Scientist: A lone tryptophan sits on a helix of our target, large ribosomal subunit protein eL31 from Methanococcus aeolicus. The target sequence is MEDERIYTIPLRDVTNNSPSTKRAPRAMRKIRDFLKRHTKSDNIKIDNSINEKVWERSLNKIPARIRVKVVKEDDMVIATLIK
The starting minibinder, 76 residues long, is SEKEEALKEFLEYARDVAKDMVKKMKKKGIKLEGEEYKKFMERYIKENLLKEMFEKLGGDYDELMEVFAEEVKEAQ

Structure prediction before any mutation:
């Protein structure tokens, strides 16, 4: 079984520091950057479940945090949403 | 409008992803001209789910492709 890591990525600062129209795009950027730093990999695949969660409400209503499961497969890091 | 601003902001995010793609293409030795880079680019956009999300926002996939093509051109 591959090594699985669970991260809770806080997004509250994105909401607090970003205009409403920029929150979801900046949240996606933060998630991607967080995973790059913590997995030390440039090859990140963000599963559709994460995209759907960040963008599901309105363009300016993002979750305060997001929990993701990260699995390394070969040379790729795959992140999927945990409820 | 708020929708048009969100599309613009999504394209800024997409541009950051495109820069990462270009770095990967150079590392793999994929030519940044001709038709082969377009195949890699299209697959990369789909694997990062950018097409699906941009179209859900009402965006035009061709516009997304243009942003990625611009980054490839700038890297030549």
């Amino acid at each position: 079984m591959e090594d699985e890591r669970i991260y809770t990525i806080p997004l509250r600062d994105v909401t607090n520091n970003s205009p409403s129209t920029k929150r979801a795009p900046r949240a996606m950027r933060k998630i991607r950057d967080f995973l790059k730093r913590h997995t030390k990999s440039d090859n990140i695949k963000i599963d559709n479940s994460i995209n759907e969660k960040v963008w599901e409400r309105s363009l300016n209503k993002i979750p305060a945090r997001i929990r993701v499961k990260v699995v390394k497969e070969d040379d790729m890091v795959i992140a999927t949403l945990i409820k | 409008s708020e929708k048009e601003e969100a599309l613009k902001e999504f394209l800024e995010y997409a541009r950051d992803v495109a820069k990462d793609m270009v770095k990967k293409m150079k590392k793999k030795g994929i030519k940044l001209e001709g038709e082969e880079y377009k195949k890699f680019m299209e697959r990369y956009i789909k694997e990062n789910l950018l097409k699906e999300m941009f179209e859900k926002l009402g965006g035009d996939y061709d516009e997304l492709m243009e942003v990625f093509a611009e980054e490839v051109k700038e890297a030549q």

Colleague: All structures and binding effects here are computed, not measured. The starting design has no reliable placement on the target.

Scientist: Could Y13Q with D16E, in binder helix 1, weaken the interaction?

Colleague: Yes, the pair is predicted to weaken it. Neither version docks convincingly, so contacts can't say why.

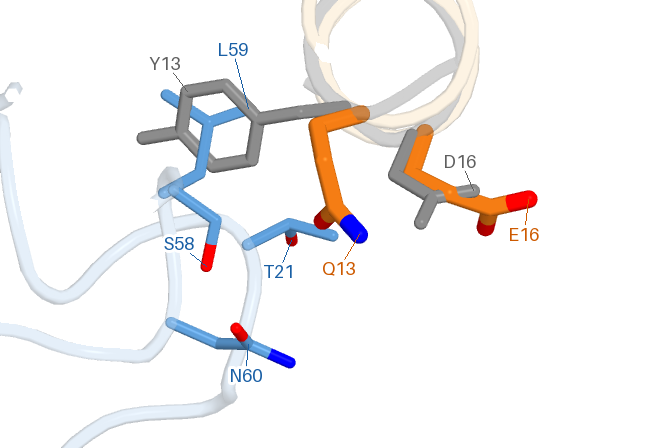
Y13Q and D16E (old binder laid onto the new pose), with old side chains gray, new ones orange, and target Thr21, Ser58, Leu59 and Asn60 blue. Here and below, any dashes link polar atoms that lie close in one sampled model; some don't hold up in repeat predictions, and the text doesn't count them.

Scientist: Does L7I in helix 1, with Y44F in helix 2, improve binding?

Colleague: No, predicted binding is worse. The placement is still uncertain, and the start remains the parent sequence.

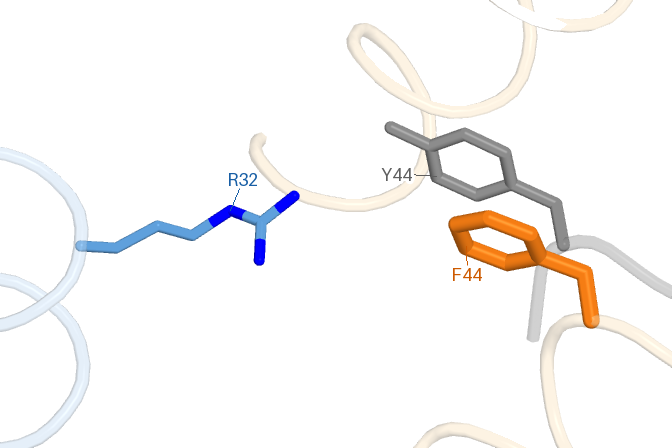
Y44F with target Arg32.

Scientist: Is the K24F variant, in helix 1, predicted to be the better binder?

Colleague: Yes, slightly. A credible pose appears, with the new phenylalanine against the target's loop residue Asn43. A nonpolar side chain may settle there more readily than a flexible, charged lysine. The swap is kept.

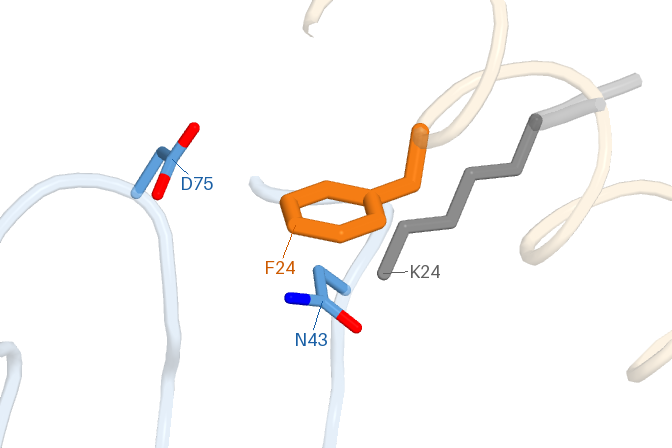
K24F with target Asn43 and Asp75.

Scientist: Could K27N, further along that helix, weaken the interaction?

Colleague: Unlikely; it is expected to stay similar. Binder Lys27 rests on target Asp75, whereas asparagine finds no lasting partner. Binder Phe24 picks up Asp75, and binder Glu9 trades salt bridges with target Arg26 and Arg29 for Lys22, so gains may offset losses. Lysine stays.

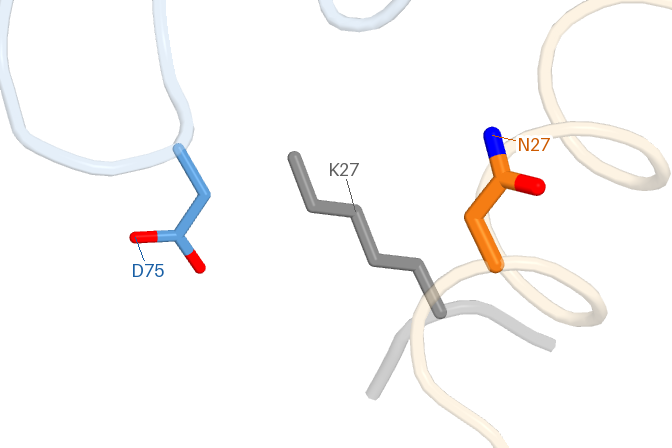
K27N with target Asp75.

Scientist: Does M53Q, in helix 3, improve binding?

Colleague: Yes, in the prediction, and it joins the parent sequence. Both side chains lie against the target's tryptophan, Trp55, so the contacts don't explain the gain. Perhaps an amide suits the ring's polar surroundings.

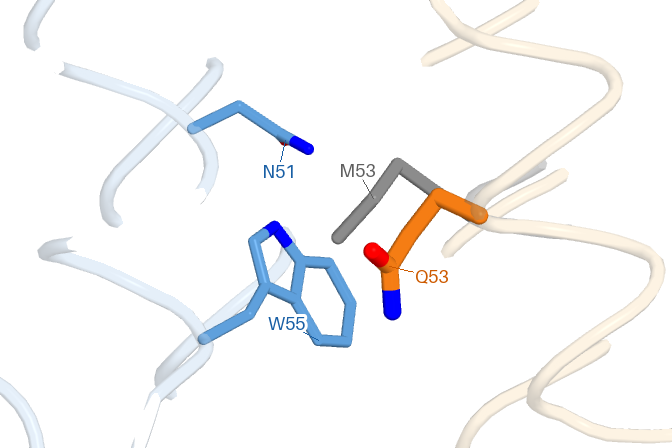
M53Q with target Asn51 and Trp55.

Scientist: Is the K23S variant, in helix 1, predicted to bind better?

Colleague: No, predicted worse. Binder Lys23 only grazes target Asp42, yet with serine the whole pose becomes uncertain. So light a contact hardly explains that.

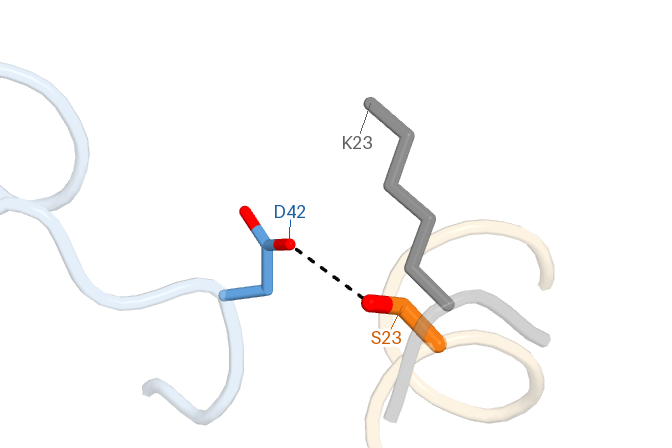
K23S with target Asp42.

Scientist: Could L57I, in helix 3, weaken the interaction?

Colleague: Yes, the modelled interaction is weaker. Both isomers touch target Trp55, but binder Glu9 loses its packing against target Arg26, and binder Lys23 comes near the like-charged target Lys36. Branching closer to the backbone may shift how the binder sits.

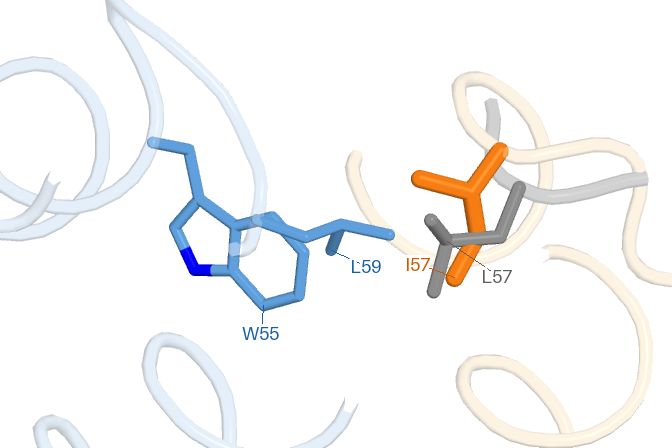
L57I with target Trp55 and Leu59.

Scientist: Does F24L improve binding?

Colleague: Yes, slightly, as computed, so it carries forward. Leucine keeps the contact with target Asn43 and gives up Asp75. This suggests that position 24 benefits from a nonpolar group without needing a ring.

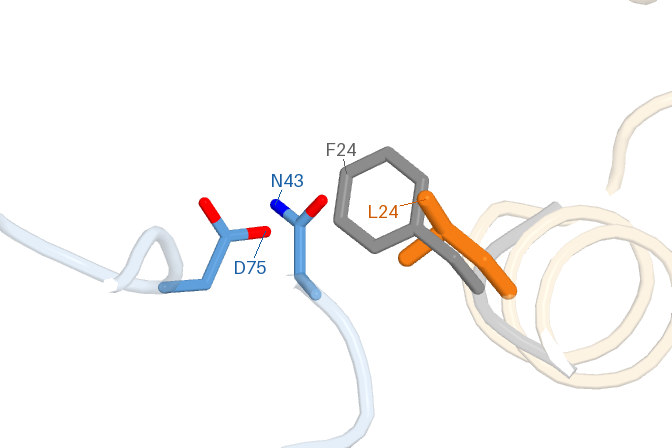
F24L with target Asn43 and Asp75.

Scientist: Is the variant with E12L and L24F, both in helix 1, predicted to be better?

Colleague: Yes, predicted better, and both are kept. Binder Glu12 has a backbone hydrogen bond with target Arg29, which leucine merely brushes, while position 24 stays against target Asn43. Restoring phenylalanine leaves E12L as the only difference from the parent sequence before F24L, so Leu12 seems responsible, though its faint contact doesn't show why.

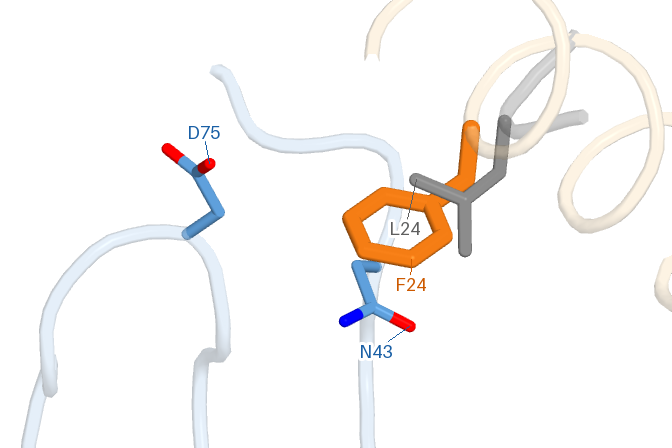
L24F with target Asn43 and Asp75.

Scientist: Could Q53T weaken the interaction?

Colleague: Yes, it is expected to. In this parent sequence, binder Gln53 hydrogen-bonds to target Asn51 and leans on Trp55, and threonine does both too. Elsewhere, binder Lys23 loses its packing on target Asp42, and binder Glu47 pairs with target Lys45. The shorter side chain may need the binder to shift to reach the same partners.

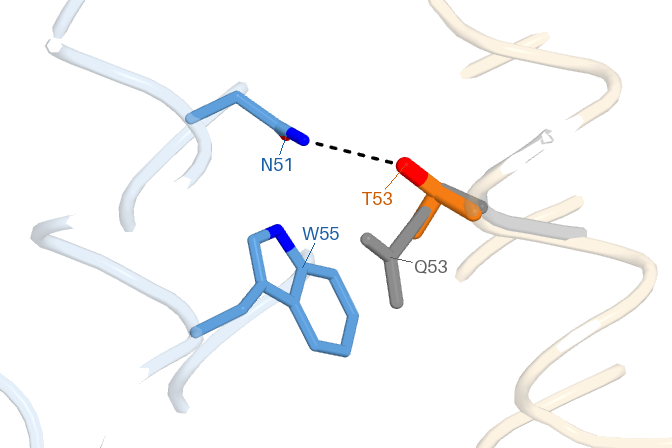
Q53T with target Asn51 and Trp55.

Scientist: Does N48W, in binder helix 2, improve binding?

Colleague: No, it makes predicted binding worse. The asparagine hydrogen-bonds to target Arg32, whereas tryptophan spreads over target Lys45, Ile46 and Asp47. Added bulk apparently can't replace a well-placed polar bond.

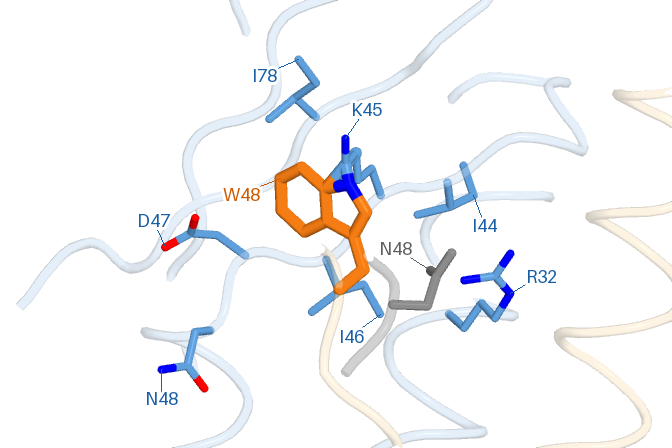
N48W with target Arg32, Ile44, Lys45, Ile46, Asp47, Asn48 and Ile78.

Scientist: Is E47N, next door, predicted to give the better binder?

Colleague: Yes, predicted far better. Glutamate only skims target Lys45, while asparagine nestles against it, and its backbone hydrogen-bonds to that of target Ile46, in a strand. Binder Tyr44 also bonds to the backbone of target Asp42, and binder Tyr13 and Asp20 settle onto target Arg32. A shorter, neutral residue plausibly lets the main chains approach. This becomes the parent sequence.

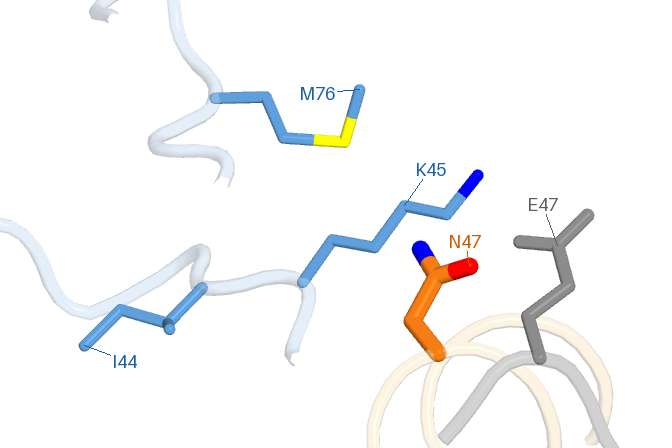
E47N with target Ile44, Lys45 and Met76.

Scientist: Could Y13R with V17Q, in helix 1, weaken the interaction?

Colleague: Yes, the predicted loss is large. Binder Tyr13 lies across target Met28, Arg29 and Arg32, and binder Val17 also touches Arg32. After this step no dependable pose remains. Lost packing and repulsion between arginines are plausible causes, but the swaps can't be judged separately.

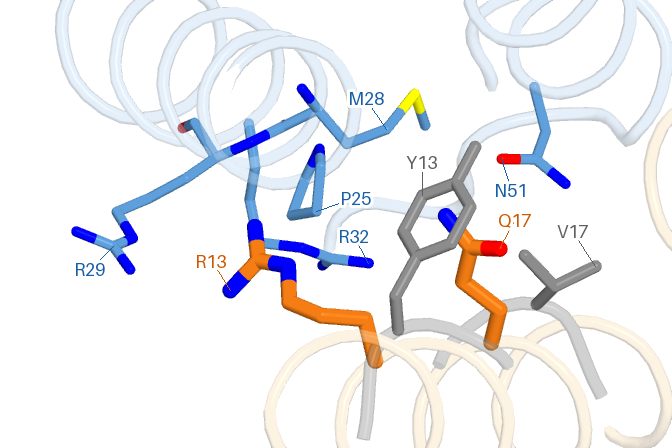
Y13R and V17Q (old binder laid onto the new pose) with target Pro25, Met28, Arg29, Arg32 and Asn51.

Scientist: Does K23E improve binding?

Colleague: No, computed binding is worse. Binder Lys23 now forms a salt bridge with target Asp42, which glutamate scarcely touches, probably because the acids repel. Binder Lys27 takes up the bridge, apparently without making up the loss.

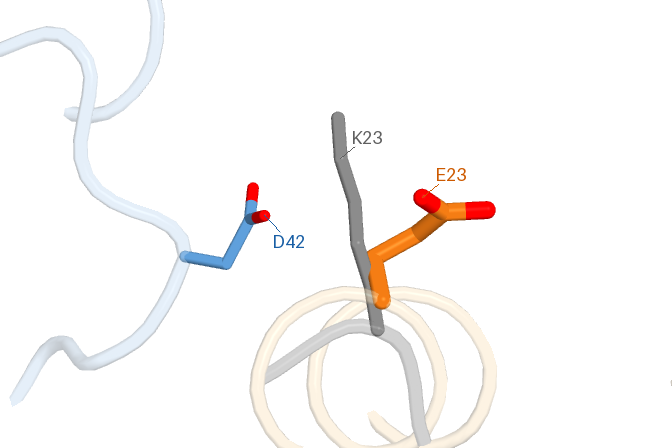
K23E with target Asp42.

Scientist: Is K23S with L49N, in the loop after helix 2, predicted to be better?

Colleague: Yes, predicted better, and both are kept. Serine replaces lysine's salt bridge to target Asp42 with a hydrogen bond, while binder Lys27 supplies the bridge. Binder Leu49 rests on target Ile46, Asn48 and Asn51; asparagine keeps the Asn48 contact and hydrogen-bonds to the Ile46 backbone. K23S alone fares worse in an earlier parent sequence, which hints at L49N, but the background differs and this step isolates neither.

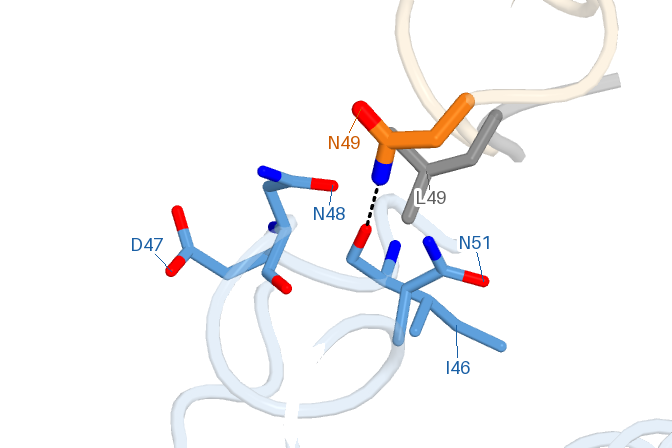
L49N with target Ile46, Asp47, Asn48 and Asn51.

Scientist: Which design is best overall?

Colleague: That last one, carrying E12L, K23S, K24F, E47N, L49N and M53Q. Its interface is confidently modelled, and it is predicted to bind far better than the start. Its sequence is SEKEEALKEFLLYARDVAKDMVSFMKKKGIKLEGEEYKKFMERYIKNNNLKEQFEKLGGDYDELMEVFAEEVKEAQ

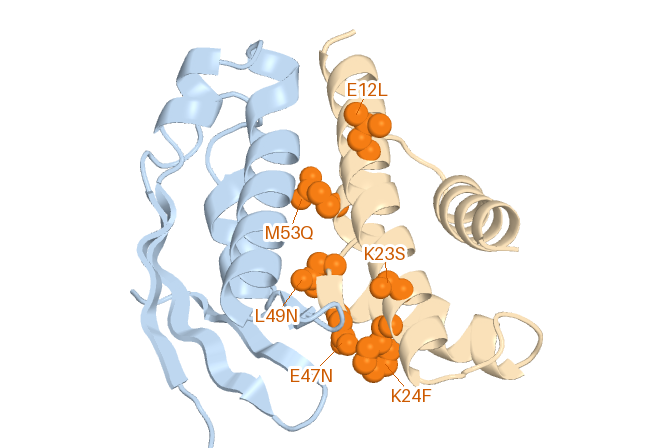
The final complex, with the target pale blue, the binder pale orange, and side chains that differ from the start as orange spheres.

Scientist: So what does this target want from a binder?

Colleague: The predictions favor acids along its basic helix: binder Glu9, Asp16 and Asp20 facing target Arg26, Arg29, Arg32 and Lys36, with aromatic Tyr13 and nonpolar Val17 packed between those acids. Target Asp42 and Asp75 suit the binder's Lys27 and Lys28, and target Asn43 suits phenylalanine or leucine at 24.

Around the target's Ile44 to Ile46 strand, they favor compact asparagines at binder positions 47 to 49, hydrogen-bonding to its backbone, with binder Tyr44 bonding to the adjoining loop. Target Trp55 is best served by glutamine at 53 and leucine at 57.

They disfavor threonine at 53, isoleucine at 57, an acid at 23, tryptophan at 48, and the paired swaps that remove binder Tyr13.